# Editing a minibinder against a Burkholderiaceae DUF35 domain-containing protein

Target sequence, possibly one domain of the full protein: MDLDITQCTQCGLGLFPARYFCPRCGSNNWTRRAVESGTVMESTVVRHRAGERDAPPLYLATVRMNEGPMVVARLNAPVTDGAAVRLQVDANHCVVADAL

Starting binder: GKARYAVGLKYDKKTGIVTIKILDKDKGDEEILAFLYDLNTDQVVFLKNKLSKLSKRYKKLVIFAIEIAKIFIYEDDALKDDEWEDVILEMNAN

Here is the predicted structure of the unmutated complex.
Amino acid sequence: MDLDITQCTQCGLGLFPARYFCPRCGSNNWTRRAVESGTVMESTVVRHRAGERDAPPLYLATVRMNEGPMVVARLNAPVTDGAAVRLQVDANHCVVADAL
Amino acid sequence: GKARYAVGLKYDKKTGIVTIKILDKDKGDEEILAFLYDLNTDQVVFLKNKLSKLSKRYKKLVIFAIEIAKIFIYEDDALKDDEWEDVILEMNAN
């Protein structure tokens, strides 16, 4: 599913997830814009989840979109900082990233 | 090297509020962050510190901890009502 961000038509601030009022300028006028890719800024590994000792680690990263917000995404595989990734939203509305 | 943090999560299913506490494992388990996250409103209320005074590192820890909570609640159903769960979050020490 495409990752859509909202962008304030008055000041240009892009957000994910959407807000009713723009936190920068107070406008309630938004457009939607699909974002397909971004750049990994910092990644992390999450270990030792309860009841899932044998489960693989959870990989997360901050991802910067071109002219958009930074989001946290789940990585399907570890990637290096600075890697280009494809962005999607899964069935549970979590952001997922895959290396390009 | 890696910086290591313990992230504690406690989910109140009735209110939709997650209590989040973060300890620095490399500094004797010092509690460096404590806040409430409301799943229904996407709002954060700090119990310790103020957002405007947080370093870039600590702000990243906040957003990572929130995402961990969402994944545990929505995808894994891994948080029992009103019980602490904790994980280790590893980041580059830069």

All structures and binding effects here come from computational prediction, not from laboratory measurement.

## Step 1: Ile71Leu + Asp86Leu + Glu90Asp

In simulations, Ile71Leu + Asp86Leu + Glu90Asp is predicted to bind less favorably than the reference, meaning the best design so far, here the starting binder. Binder Glu90 forms backbone hydrogen bonds with target Thr44 and Val45 and a salt bridge with target Arg47, which the shorter Asp may struggle to reach. Binder Ile71, on the helix, rests against target Leu58 and Arg74, while binder Asp86 has no steady partner. The variant has no reliable pose, so the cause stays open.

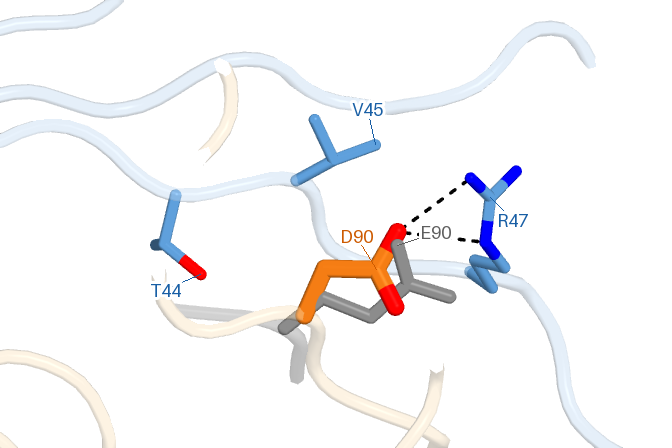
Glu90Asp, with the old side chain gray, the new one orange, and target Thr44, Val45 and Arg47 blue. These views use one predicted model apiece and draw its polar contacts as dashes; the discussion ignores those that don't recur across predictions.

## Step 2: Asp76Asn + Ile88Asp + Glu90Asp

Asp76Asn + Ile88Asp + Glu90Asp is predicted to underperform the reference. Binder Asp76 makes no lasting contact, but Ile88, in the binder's last strand, pairs its backbone with target Arg47. Asp is a poor strand former, so two more could loosen this pairing, though the variant cannot be placed well enough to check.

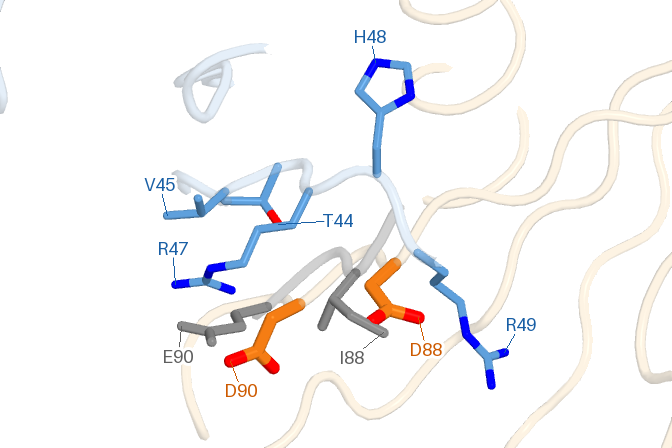
Glu90Asp and Ile88Asp beside target Thr44, Val45 and Arg47.

## Step 3: Glu75Asp + Leu89Phe + Glu90Tyr

Here is the call for Glu75Asp + Leu89Phe + Glu90Tyr: predicted binding is down. In the reference, binder Glu75 forms a salt bridge with target Arg74, and binder Leu89 lies against target Thr44. Tyr at binder position 90 gives up the charge that pairs with target Arg47. That is a plausible cost, but the new pose is uncertain and no edit is isolated.

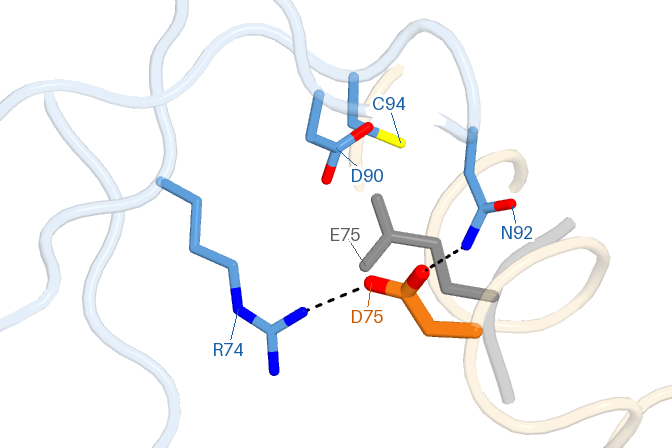
Glu75Asp among target Arg74, Asp90, Asn92 and Cys94.

## Step 4: Asp42Val + Phe72Glu + Met91Ser

Asp42Val + Phe72Glu + Met91Ser is a computed regression from the reference. The binder loses Asp42, which pairs with target Arg19, and Met91, which leans on target Glu42. Binder Phe72 has no steady target contact, although a charge there might disturb the helix's own packing. No trustworthy pose emerges to separate these possibilities.

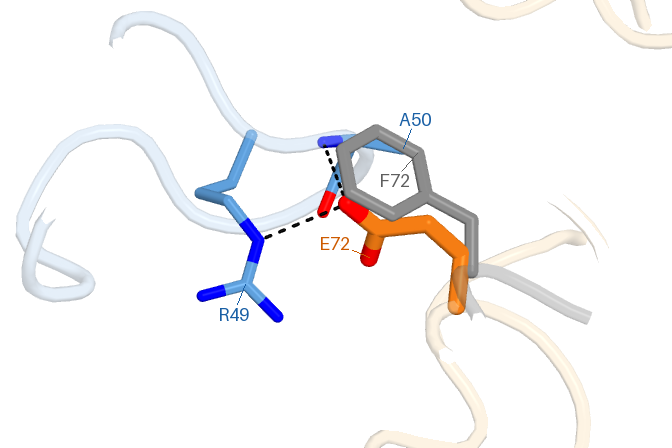
Phe72Glu with target Arg49 and Ala50.

## Step 5: Glu75Leu + Ile88Phe + Met91Ala

In the computational screen, Glu75Leu + Ile88Phe + Met91Ala is predicted to weaken binding sharply. Leu cannot keep the salt bridge to target Arg74, and Ala offers target Glu42 little surface. Binder residue 88 bonds through its backbone, which Phe could in principle preserve. With the variant's placement unresolved, lost charge and packing are only suspects.

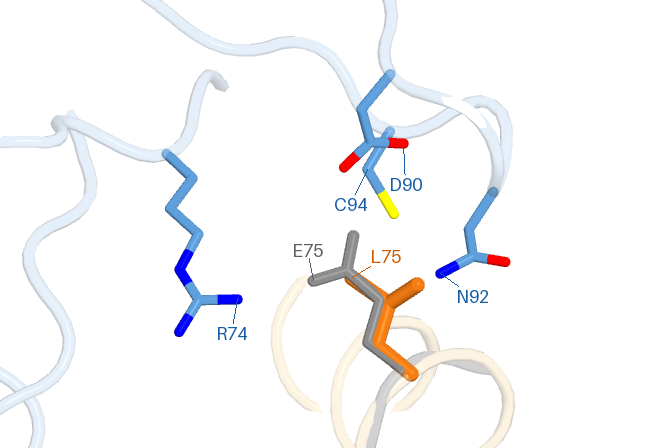
Glu75Leu, laid onto the reference pose, with target Arg74, Asp90, Asn92 and Cys94.

## Step 6: Ile88Met + Leu89Val + Met91Leu

The modelled Ile88Met + Leu89Val + Met91Leu variant is expected to bind less favorably than the reference. The original residues meet target Arg47, Thr44 and Glu42, respectively. All three stay hydrophobic, yet the binder finds no dependable pose, suggesting that side-chain shape matters along this strand.

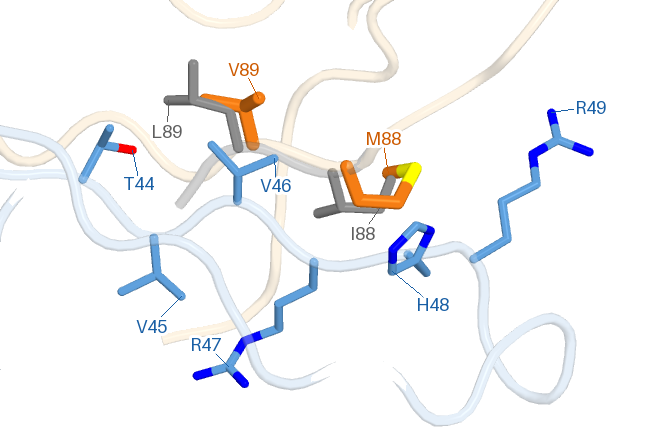
Ile88Met and Leu89Val along the target from Thr44 to Arg49.

## Step 7: Phe72Ser + Met91Tyr + Asn92Asp

Phe72Ser + Met91Tyr + Asn92Asp underperforms the reference in the prediction. Binder Asn92 grazes target Glu42 and Asp81, so an Asp there could be repelled by both. The binder also trades Met91, which contacts target Glu42, for a rigid ring and loses the bulk of Phe72. The new geometry is too uncertain to assign blame.

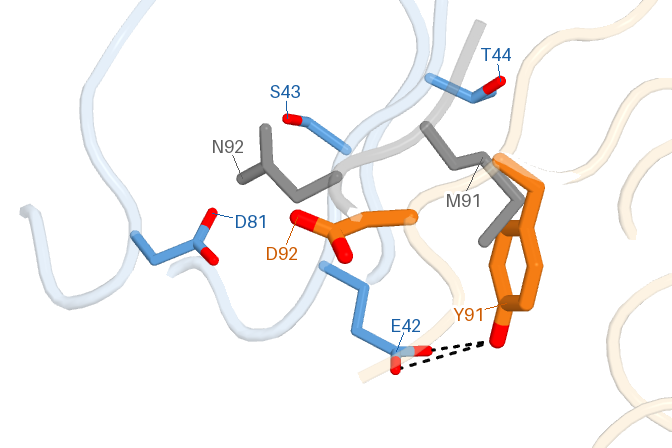
Met91Tyr and Asn92Asp near target Glu42, Ser43, Thr44 and Asp81.

## Step 8: Ile63Leu + Tyr74Leu + Ala78Lys

For Ile63Leu + Tyr74Leu + Ala78Lys, predicted binding is up, and this becomes the reference. Where binder Tyr74 only brushes target Asn92, Leu74 settles against it and adds a backbone hydrogen bond. Binder Lys78, in a loop, just reaches target His48. Binder Leu63 gives up most of the old packing against target Thr62 and Val72.

Elsewhere, binder Val87 gains contact with target Arg47, and binder Leu89 with target Val46. A closer fit along both helix and strand may outweigh the loss at position 63.

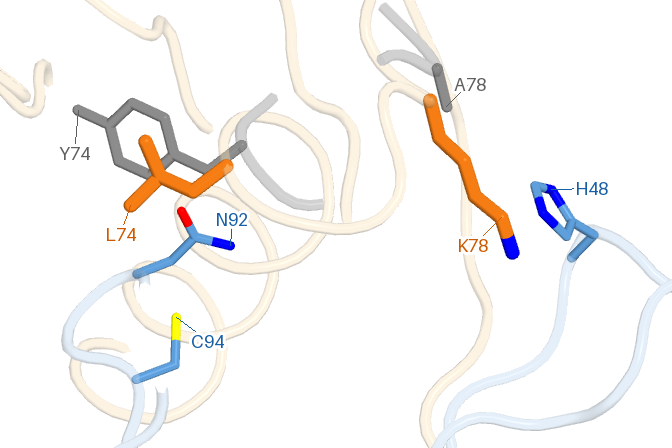
Tyr74Leu and Ala78Lys with target His48, Asn92 and Cys94.

## Step 9: Phe64Trp + Glu67Pro + Val87Ser

Phe64Trp + Glu67Pro + Val87Ser is a large predicted regression. Binder Phe64 nestles among target Thr44, Leu60, Ala61, Thr62 and Val72, where Trp may be too big. Pro probably distorts the helix where binder Glu67 meets target Leu60 and Val72, and Ser removes hydrophobic surface facing target Val46 and Arg47. Any of these could explain why no convincing pose remains.

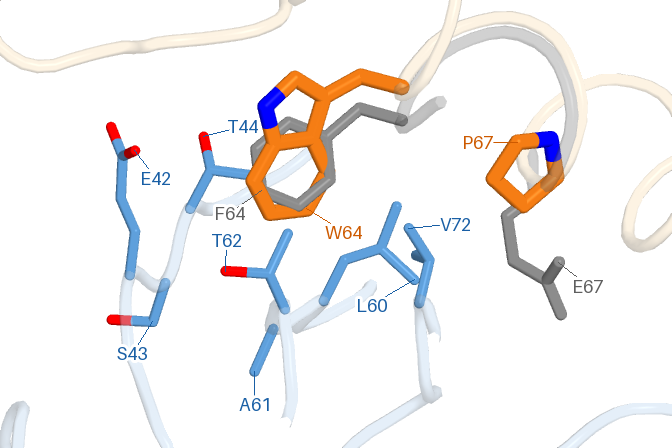
Phe64Trp and Glu67Pro with target Thr44, Leu60, Ala61, Thr62 and Val72.

## Step 10: Asp42Leu + Gln43His + Glu75Asp

The screen predicts stronger binding for Asp42Leu + Gln43His + Glu75Asp, and all three edits carry forward. Binder positions 42 and 43 have no steady partners in the reference. Now binder Leu42 touches target His93, and binder His43 lies against target Ala18, Arg19 and Tyr20. Binder Asp75 keeps the salt bridge to target Arg74 and hydrogen bonds to target Asn92, though it remains near the like-charged target Asp90.

The pose shifts: binder Asp38 and Thr41 gain hydrogen bonds to target Tyr20, while the last strand loses contacts, including its backbone bond to target Arg47. The new patch may pay for that loss. Glu75Asp also appears in the unfavorable step 3, so its individual value is unclear.

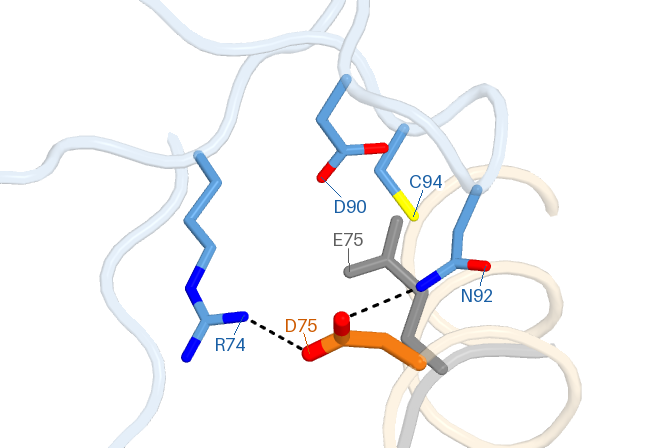
Glu75Asp facing target Arg74, Asp90, Asn92 and Cys94.

## Step 11: Tyr37Phe + Leu42Met + Phe72His

In simulations, Tyr37Phe + Leu42Met + Phe72His is predicted to bind less favorably than the reference. Binder positions 37 and 42 let go of target Pro17 and His93, and binder His72 only skims target His48, where Phe sits snugly. The hydrogen bonds to target Tyr20 also disappear. The last strand regains backbone bonds to target Val45 and Arg47, apparently too little to compensate.

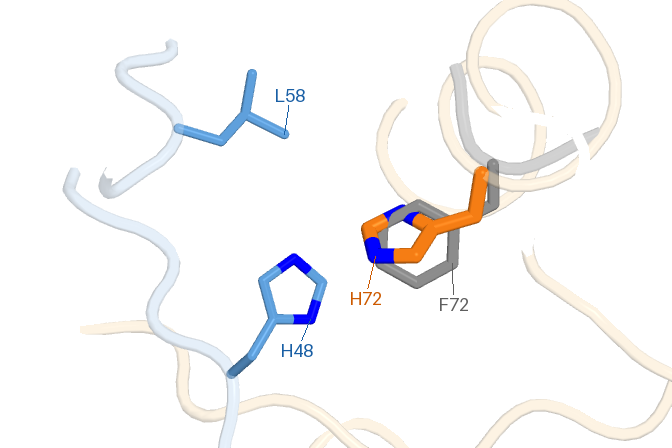
Phe72His near target His48 and Leu58.

## Step 12: Lys60Leu + Ile68Ala + Val87Tyr

Lys60Leu + Ile68Ala + Val87Tyr is predicted to outperform the reference, and replaces it. Binder Val87 reaches only target Val46, whereas Tyr87 spreads across target Val46, Arg47 and His48. Binder Leu60 packs against target Glu42, giving up the Lys salt bridge to it and contacts with target Thr62 and Met70. Binder Ala68 largely withdraws from target Val46 and Leu60.

The pose moves again. Binder Phe64 adds target Glu42 and Ser43, and binder Glu67 gains target Leu60, while the Tyr20 hydrogen bonds and His93 contact on the target are lost. Perhaps the small Ala lets the helix settle as Tyr anchors the strand, but the edits are not tested separately.

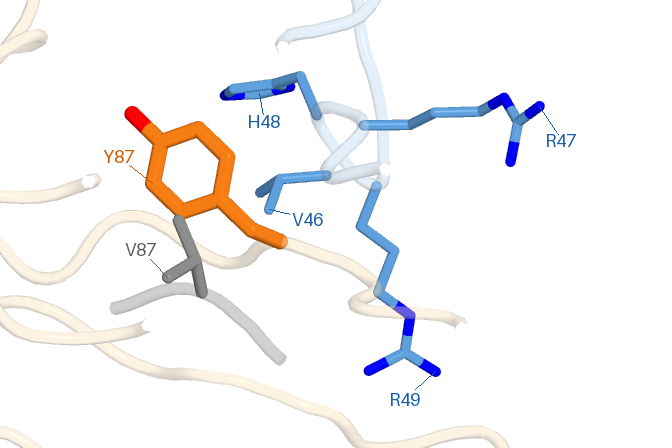
Val87Tyr beside target Val46, Arg47, His48 and Arg49.

## Step 13: Lys78Asp + Tyr87Gln + Leu89Thr

The call for Lys78Asp + Tyr87Gln + Leu89Thr is that predicted binding is far down. Binder Gln87 retains only a glancing contact with target His48, binder Thr89 keeps target Val46 but loses Thr44, and binder Asp78 drops a faint contact with target Ala55. The binder shifts and loses its hydrogen bonds to target Asn92. Smaller polar side chains probably cover this target strand poorly.

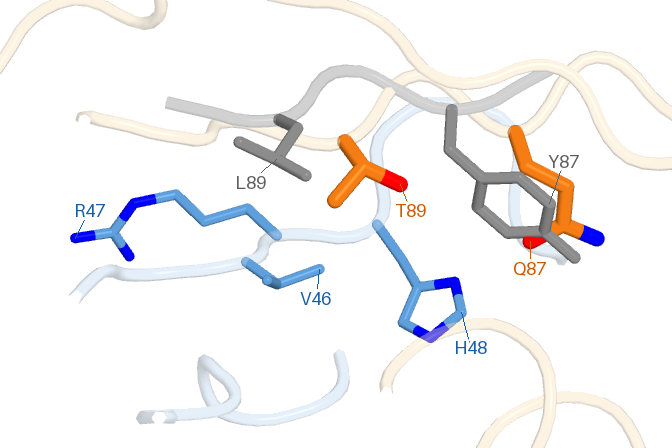
Tyr87Gln and Leu89Thr with target Val46, Arg47 and His48, the old binder laid onto the new pose.

## Step 14: Asp86Glu + Tyr87His + Met91Tyr

Asp86Glu + Tyr87His + Met91Tyr is a steep computed regression. Binder Glu86 gains a salt bridge to target Arg49 but loses the backbone bond to it. Binder His87 hydrogen bonds to target His48 yet no longer covers target Val46 and Arg47, and binder Tyr91 hardly meets target Thr44, where Met packs. Further salt bridges form to target Glu42 and Arg53, but charge pairs seem a poor substitute here for strand pairing and packing.

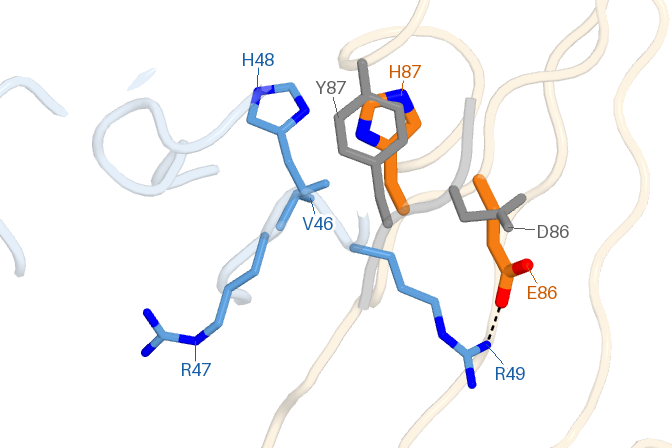
Tyr87His and Asp86Glu with target Val46, Arg47, His48 and Arg49.

## Step 15: Leu60Lys + Asp75Glu + Asp81Glu

In the screen, Leu60Lys + Asp75Glu + Asp81Glu is predicted to weaken binding greatly. Binder Lys60 and Glu75 restore the starting salt bridges to target Glu42 and Arg74, while binder position 81 has no steady contact either way. However, binder Phe64 loses target Glu42, binder Ile71 loses target Cys94, and binder Leu74 loses its hydrogen bond to target Asn92. The longer charged side chains may disrupt the close fit of the helix in this pose.

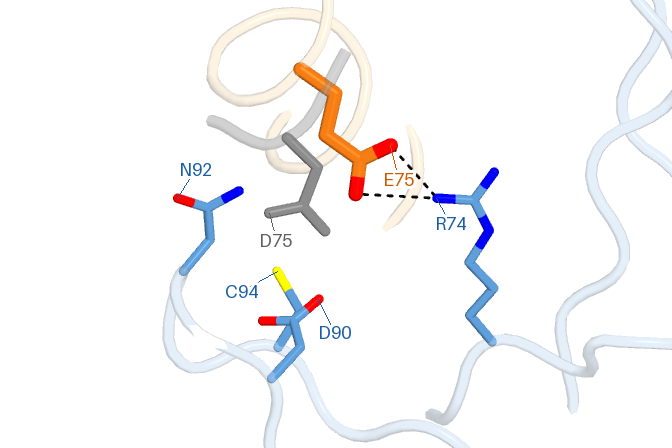
Asp75Glu among target Arg74, Asp90, Asn92 and Cys94.

## Step 16: Ile71Leu + Leu74Phe + Glu90Ser

The simulated Ile71Leu + Leu74Phe + Glu90Ser variant is predicted to bind much less favorably than the reference. Binder Leu71 and Ser90 keep the same partners, while binder Phe74 touches target Asn92 and Cys94 without the former backbone hydrogen bond. These modest local changes do not explain so large a drop. Losses elsewhere may contribute: binder Asp76, Glu85 and Asp86 lose polar bonds to target Arg74, His48 and Arg49, respectively.

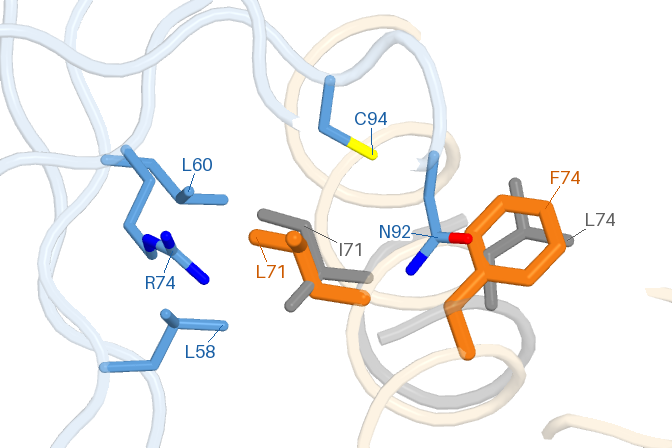
Ile71Leu and Leu74Phe with target Leu58, Arg74, Asn92 and Cys94.

## Step 17: Glu67Leu + Glu85Ser + Ile88Tyr

Glu67Leu + Glu85Ser + Ile88Tyr is predicted to underperform the reference by a wide margin. Binder Leu67 keeps its neighbors and adds target Ala73, and binder Tyr88 preserves the backbone bond to target Arg47. But binder Ser85 loses the hydrogen bond to target His48, and binder Asp86 its backbone bond to target Arg49, so this end of the strand may be fraying. The helix also loses the Ile71 contact with target Cys94.

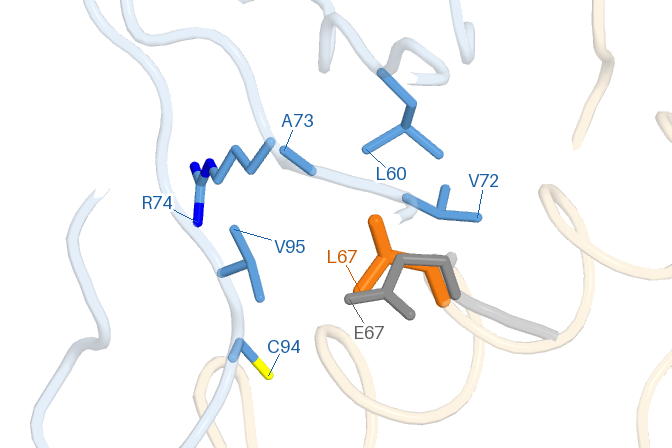
Glu67Leu beside target Leu60, Val72 and Ala73.

## What this target wants from a binder

The best design is the one from step 12, predicted to bind far better than the start. It carries Asp42Leu + Gln43His + Lys60Leu + Ile63Leu + Ile68Ala + Tyr74Leu + Glu75Asp + Ala78Lys + Val87Tyr, and its interface is modelled with confidence.

Final sequence: GKARYAVGLKYDKKTGIVTIKILDKDKGDEEILAFLYDLNTLHVVFLKNKLSKLSKRYKLLVLFAIEAAKIFILDDDKLKDDEWEDYILEMNAN

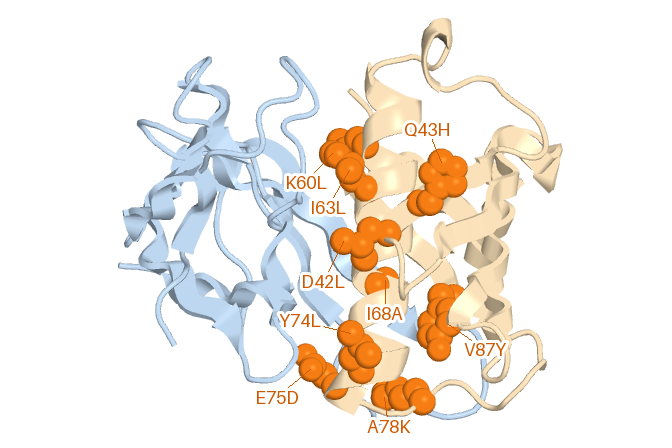
The final complex, with the target pale blue, the binder pale orange, and side chains that differ from the start as orange spheres.

The predictions favor a binder strand whose backbone, at positions 86, 88 and 90, pairs with target Arg49, Arg47 and Val45. Between these, a broad aromatic like binder Tyr87 covers target Val46 to His48, and hydrophobic binder Leu89 and Met91 cover target Thr44. Binder Glu85 adds a hydrogen bond to target His48.

They also favor a closely seated helix. Binder Phe64 fills the patch around target Leu60, Thr62 and Val72, with Leu at binder position 60 and a small residue at 68. Hydrophobic binder Ile71 and Phe72 meet target Leu58, binder Leu74 and Asp75 hydrogen bond to target Asn92, and acidic binder Asp76 pairs with target Arg74.

The predictions disfavor sets that put smaller polar residues at binder positions 87 to 89, replace binder Glu90 or Met91, put Pro in the helix, or gain salt bridges at the expense of packing and backbone bonds. Because every edit comes in a group, these preferences for individual positions remain inferences.